# Designing a nanobody against the sulfur relay protein DsrH

Target, DsrH from Piscirickettsiaceae: MLFILNKNNCIARMHIENAAKGDIILLIEEAVYAAIENNQPRLASDAKVYALEPDMQARGITAKQCQCDTEYVDYNGFVELVATNNPVRSAF

Starting nanobody, numbered sequentially along the chain: QVQLQESGGGLVQAGGSLRLSCAASGNGFSRYTTGWYRQAPGKEREFVAAIGVLGSTTYADSVKGRFTISRDNAKNTVYLQMNSLKPEDTAVYYCASGLYEYWGQGTQVTVSS

Predicted starting complex, target first:
Amino acid sequence: MLFILNKNNCIARMHIENAAKGDIILLIEEAVYAAIENNQPRLASDAKVYALEPDMQARGITAKQCQCDTEYVDYNGFVELVATNNPVRSAF
Amino acid sequence: QVQLQESGGGLVQAGGSLRLSCAASGNGFSRYTTGWYRQAPGKEREFVAAIGVLGSTTYADSVKGRFTISRDNAKNTVYLQMNSLKPEDTAVYYCASGLYEYWGQGTQVTVSS
């Protein structure tokens, strides 16, 4: 299942941590902050985690700050993930 | 940290072909979009082509049908195959990745008529 997350809050992190192998998590908007190395507990998931590059760039996030377990997609990759994964679920 | 090295540039006659390589050192190259840009003397740097993590490609209108971008993650290398070259393609070609924070030093392509 594809989970599209647009916030970096307790509910969003719970979805990430509880996602199963074969699930996909796509971080957009403010949720891209979950992909940063910081003082919060490291994001751990059995799912494949992607973050949207334009949203990271718009927030001034640098590659040095990024976690090594996340992959980064452009808008074409976002469209491809949505087109190839059903059902899609948004969480706030 | 990622370091990028372009190669494959040179002098070629109009209508000819070249293949540029962008080799990366360090971890994480395959996790980002990688793009090619070019800059001709007296002009601004312009987008040429990009390849995403999932393999989707994007091309500038001026190179569609002539250039092909590809990626080999096992070799940490992105390629730009340039066919049907024109004098207007003369430029220094740069590759970039890592949220476009990492850039190579550039490789000169010169197309003579």

All structures and binding effects described here were computed, not measured.

## 1. R31Y

What R31Y did was sharply reduce predicted binding. The binder's Arg31, in CDR1, had hydrogen-bonded to the backbone of target Gln67 and Thr70, packed against Cys68, Glu71 and Tyr72, and formed a backbone-to-backbone bond with Tyr72. The mutant could not be docked reliably. A rigid ring probably could not replace arginine's long reach and multiple hydrogen-bond donors.

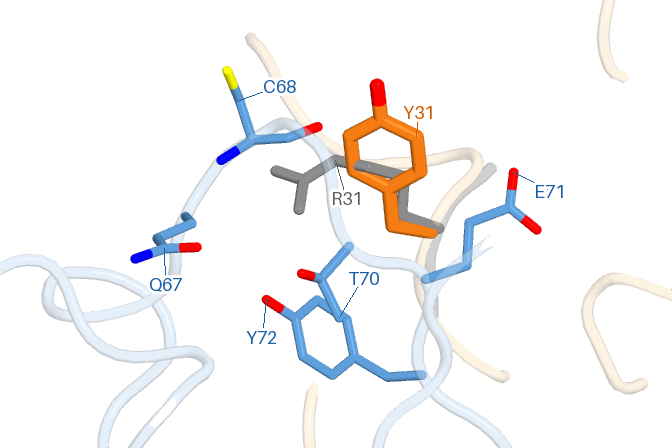
R31Y laid onto the earlier pose near Gln67, Thr70 and Tyr72, with the old side chain gray, the new one orange and target residues blue. Dashes in these pictures mark polar contacts in a single prediction; the text goes by what most predictions agree on, which may be fewer bonds.

## 2. L54W

With L54W, expected affinity fell steeply. Leu54 of CDR2 had nestled among the target's Tyr50, Gly77, Glu80 and Leu81, whereas tryptophan gave no convincing complex. The hollow between strand and helix was probably too small for an indole ring.

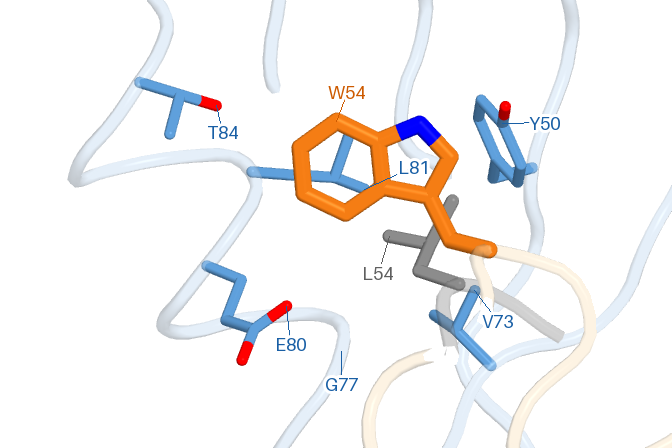
L54W with target Tyr50, Gly77, Glu80 and Leu81.

## 3. T33N

T33N weakened modelled binding. Thr33 of CDR1 had held target Glu53 through both its side chain and its backbone. Asparagine kept the side-chain bond and packed against Glu53 and Asp74, while binder Leu99 reached target Tyr72. The backbone bond was lost, however, and the added packing apparently did not compensate.

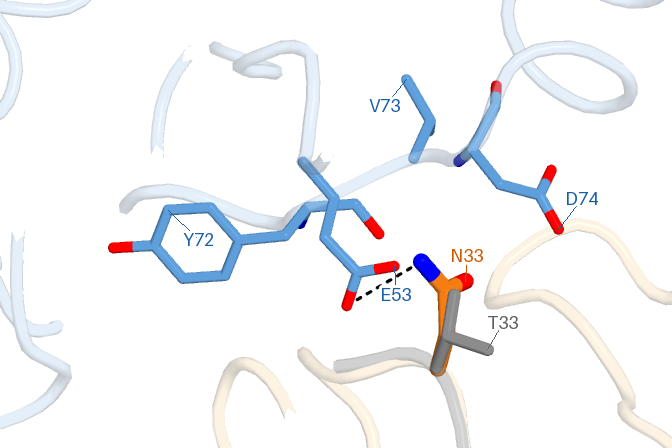
T33N with target Glu53 and Asp74.

## 4. G28I

Predicted affinity following G28I turned out higher, and this mutant became the working design. Neither residue at this CDR1 position touched the target consistently. Elsewhere, binder Leu99 gained packing against target Gln57, and binder Arg31 lost it against Glu71. These shifts did not clearly explain the gain, though replacing a flexible glycine may have steadied the loop.

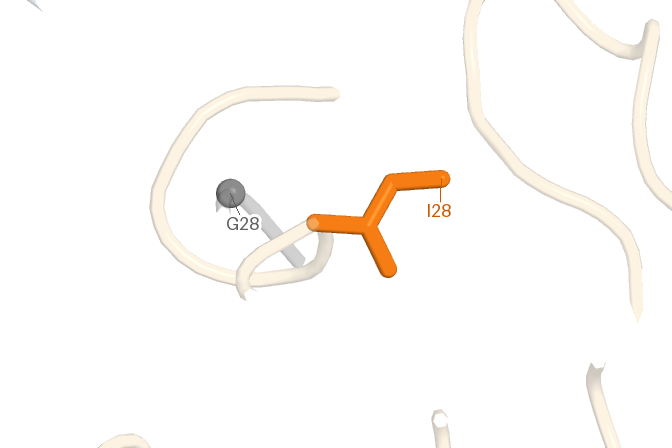
G28I, with no target residue close enough to draw.

## 5. R31W

R31W lowered computed affinity far below that of the working design. Arg31 had been bonding to the target backbone at Gln67, Cys68 and Thr70, and with tryptophan no dependable binding mode emerged. As with tyrosine, aromatic bulk seemed a poor substitute for a flexible donor along this loop.

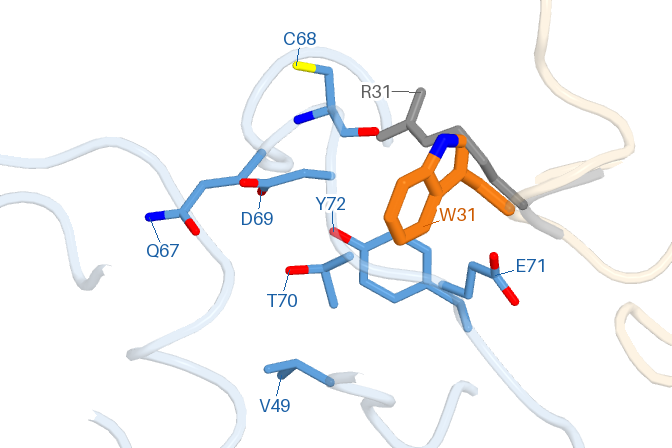
R31W laid onto the earlier pose near target Gln67, Cys68 and Thr70.

## 6. Y32F

The modelled interaction benefited from Y32F, which was carried forward. Tyr32 of CDR1 had rested against target Ala63 and Tyr72. Phenylalanine kept both contacts and added Cys66, while the neighbouring binder Arg31 gained a hydrogen bond to the Cys66 backbone. Removing the hydroxyl likely let the ring settle better into this largely nonpolar patch.

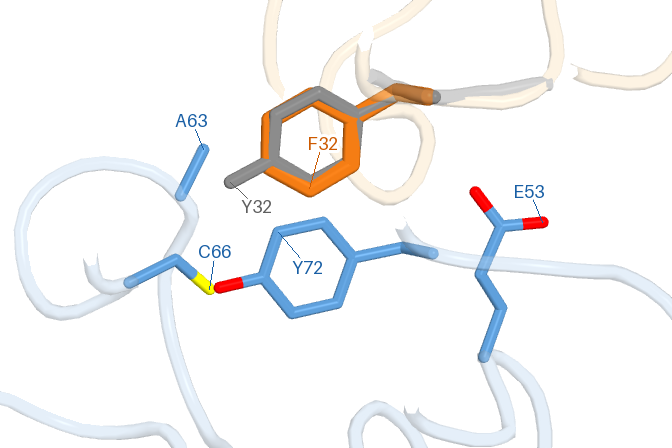
Y32F with target Ala63, Cys66 and Tyr72.

## 7. Y100N

Y100N left predicted binding about as it was, and the working design stood. Both side chains at this CDR3 position only grazed target Gln57, so the ring probably contributed little. Binder Glu101 lost its packing against target Thr62 at no evident cost.

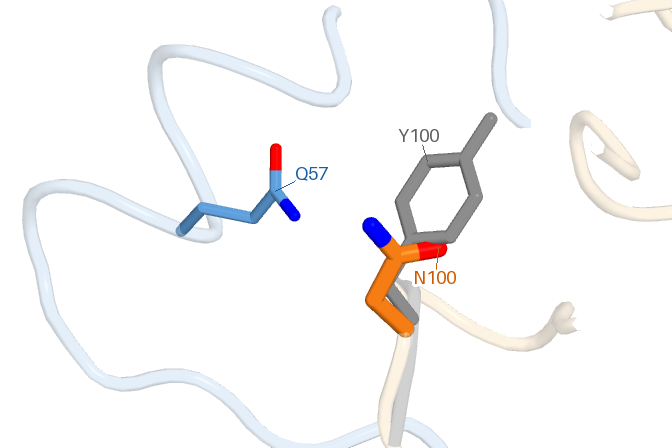
Y100N with target Gln57.

## 8. E101R

With E101R, affinity was expected to drop severely. Glu101 of CDR3 had packed against target Thr62 and hydrogen-bonded to the backbone of Ala63; the arginine mutant had no trustworthy placement. A carboxylate can accept a bond from a backbone NH at the start of a helix. Arginine's side chain cannot, and it may also have been repelled by the target's Lys64.

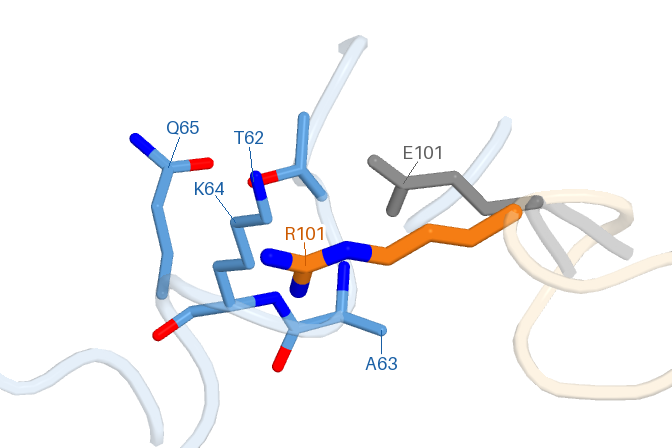
E101R laid onto the earlier pose near target Thr62, Ala63 and Lys64.

## 9. R31N and Y102D

Together, R31N and Y102D greatly weakened computed binding. Asn31 kept only the backbone bond to target Tyr72, giving up arginine's bonds to Cys66 and Gln67 and its packing against Cys68. In CDR3, Asp102 lost the contact that tyrosine had made with target Ala63.

Binder Glu101 also lost its bond to Ala63, and Leu54 its contact with target Val73. The backbone bond to target Gln57 passed from binder Leu99 to Gly98, and Leu99 reached Ala63. Both shorter side chains shed contacts, so neither mutation could be blamed alone.

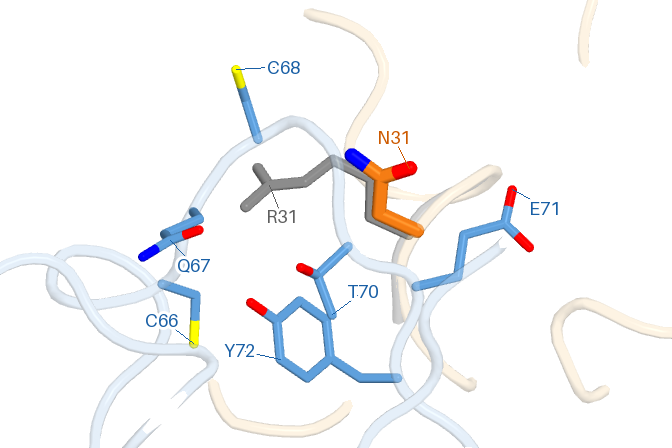
R31N with target Cys66, Gln67, Cys68 and Tyr72.

## 10. F32L

Predicted affinity after F32L came out much lower. Phe32 had bridged target Ala63, Cys66 and Tyr72, but leucine yielded no credible complex. Being hydrophobic was apparently not enough: the site seemed to need the flat ring shared by tyrosine and phenylalanine.

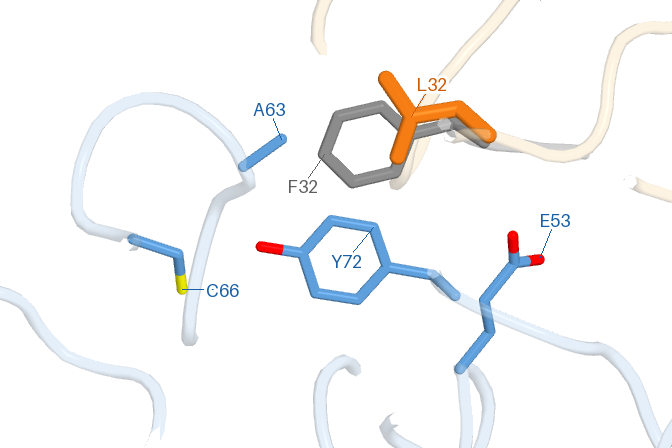
F32L with target Ala63, Cys66 and Tyr72.

## 11. S30R

S30R neither raised nor lowered modelled affinity appreciably, and it was not kept at this stage. Like serine, arginine at this CDR1 position merely brushed target Glu71. Opposite charges lay near each other, but no steady salt bridge formed.

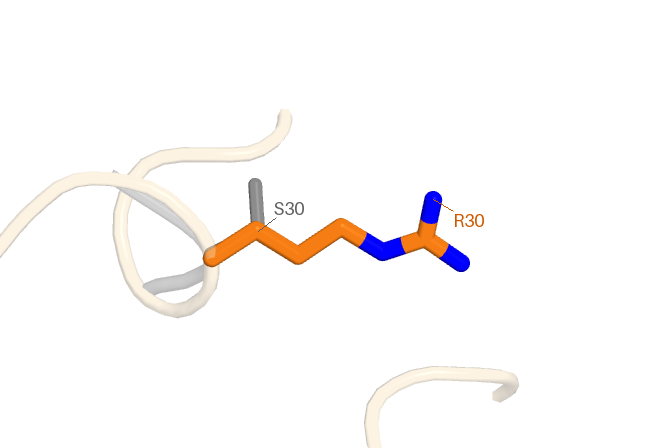
S30R, with no target residue close enough to draw.

## 12. S30R and E101D

When S30R was paired with E101D, the predicted interaction benefited, and both entered the working design. Arg30 still only skimmed target Glu71. Asp101 kept glutamate's contact with target Thr62 and its bond to the Ala63 backbone, and added packing against Ala63. Binder Ser56 regained a hydrogen bond to target Glu80, and binder Leu99 reached Ile61.

Because S30R alone had been neutral, E101D was the likelier cause, although it was never tried by itself. The shorter acid may have drawn CDR3 closer while preserving the charge.

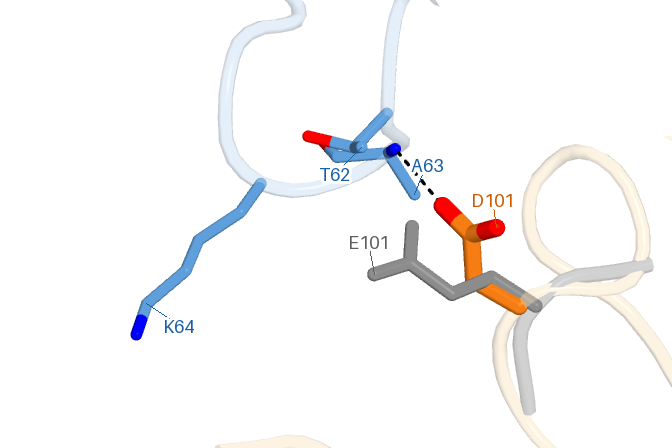
E101D with target Thr62, Ala63 and Lys64.

## 13. L99M

What L99M did was leave computed binding essentially unchanged, so leucine stayed. Leu99 of CDR3 had packed against target Glu53, Met56, Gln57, Ile61 and Thr62, with a backbone bond to Gln57. Methionine lost Ile61 and Thr62 but kept the rest, suggesting that the site tolerated another hydrophobic side chain of similar size.

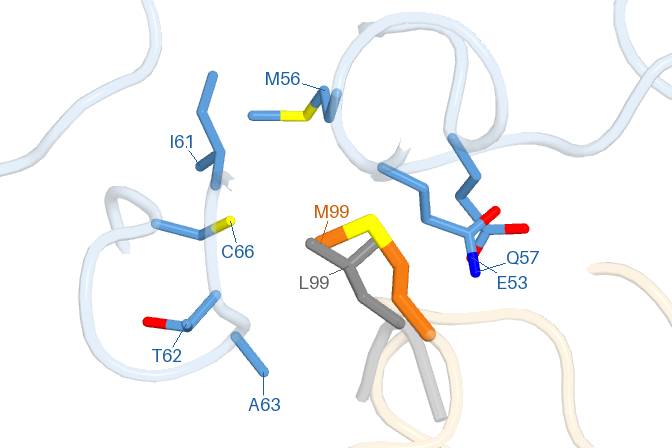
L99M with target Glu53, Met56, Gln57, Ile61 and Thr62.

## 14. G98F

With G98F, expected affinity decreased greatly. Gly98 of CDR3 had scarcely met target Ala63. Phenylalanine packed against target Glu53 and Gln57, and binder Leu99 and Tyr100 gained contact with Ala63. Yet three binder-to-target links broke: Arg31 to the Cys66 backbone, Ser56 to Glu80, and Leu99 to Glu53. The ring probably acted as a wedge, making local contacts while shifting all three loops.

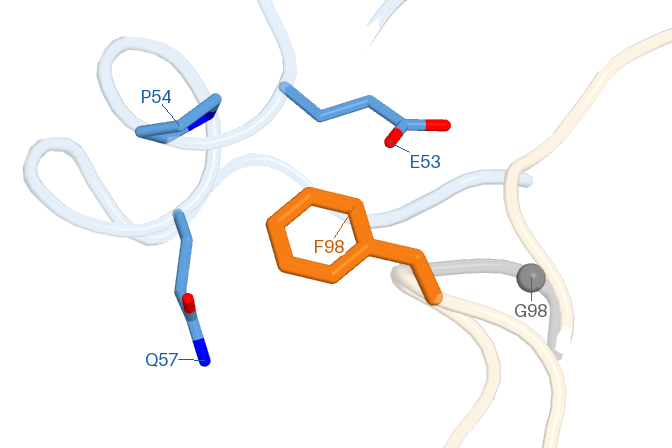
G98F with target Glu53, Pro54 and Gln57, the old binder laid onto the new pose.

## 15. T33W and T57K

T33W and T57K together badly weakened predicted binding, leaving no well-defined complex. Thr33 had bonded to target Glu53 through side chain and backbone, whereas Thr57 of CDR2 had only lightly touched target Asn76. Crowding by tryptophan was the more plausible cause, but the two mutations were not separated.

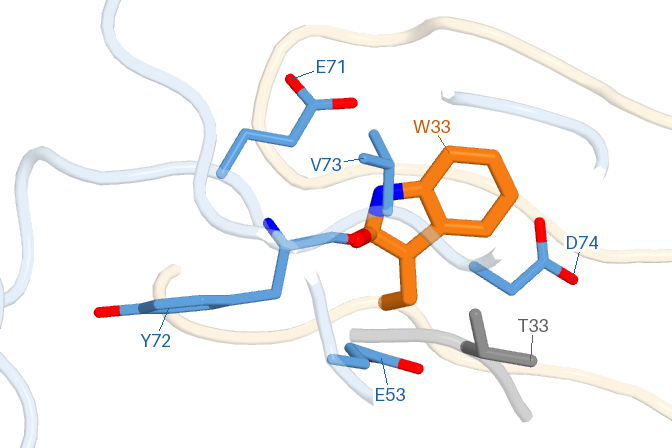
T33W with target Glu53, Tyr72 and Asp74.

## 16. F32D

Modelled affinity following F32D was far lower, and the mutant found no reliable fit. Aspartate removed the ring that had lain against target Ala63, Cys66 and Tyr72, and probably added the cost of burying a charge.

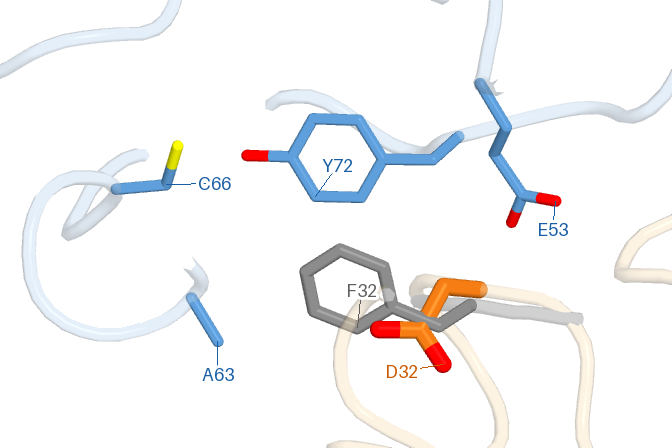
F32D with target Ala63, Cys66 and Tyr72.

## What the predictions favor

The best design was mutant 12, carrying G28I, S30R, Y32F and E101D. It had a confidently modelled interface and was predicted to bind far better than the starting nanobody.

Final sequence: QVQLQESGGGLVQAGGSLRLSCAASGNIFRRFTTGWYRQAPGKEREFVAAIGVLGSTTYADSVKGRFTISRDNAKNTVYLQMNSLKPEDTAVYYCASGLYDYWGQGTQVTVSS

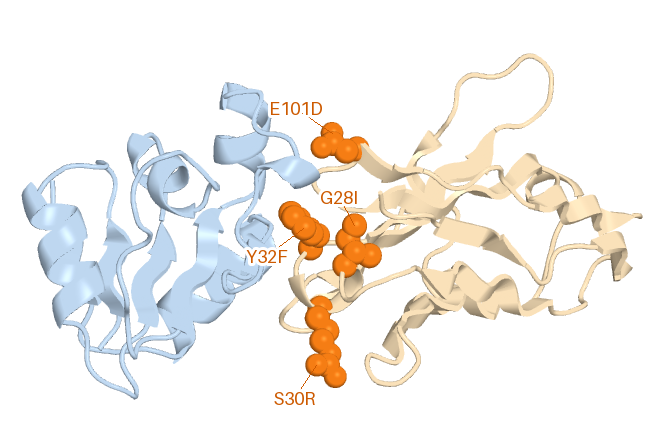
The final complex, with the target pale blue, the binder pale orange and side chains that differ from the start as orange spheres.

In CDR1, the predictions favored arginine at position 31 to bond with the target backbone around Cys66 and Gln67, phenylalanine at 32 against Ala63, Cys66 and Tyr72, and threonine at 33 to hold Glu53. Isoleucine at 28 helped without steady contact.

In CDR2, they preferred leucine to tryptophan at 54, beside target Tyr50 and Leu81. Binder Val53 packed against target Glu71, and Ser56 and Thr58 bonded to Glu80 and Asn76, though none of these three was varied.

In CDR3, they favored glycine at 98, leucine or methionine at 99 against target Met56 and Gln57, and an acid at 101, probably best aspartate, facing the Ala63 backbone. Binder Tyr102 also rested on Ala63, while positions 30 and 100 tolerated the changes tried.

The mutations to avoid, by these predictions, were those that put large rings at binder positions 31, 54 or 98, removed the ring at 32, replaced Thr33 with a larger residue, or reversed the charge at 101.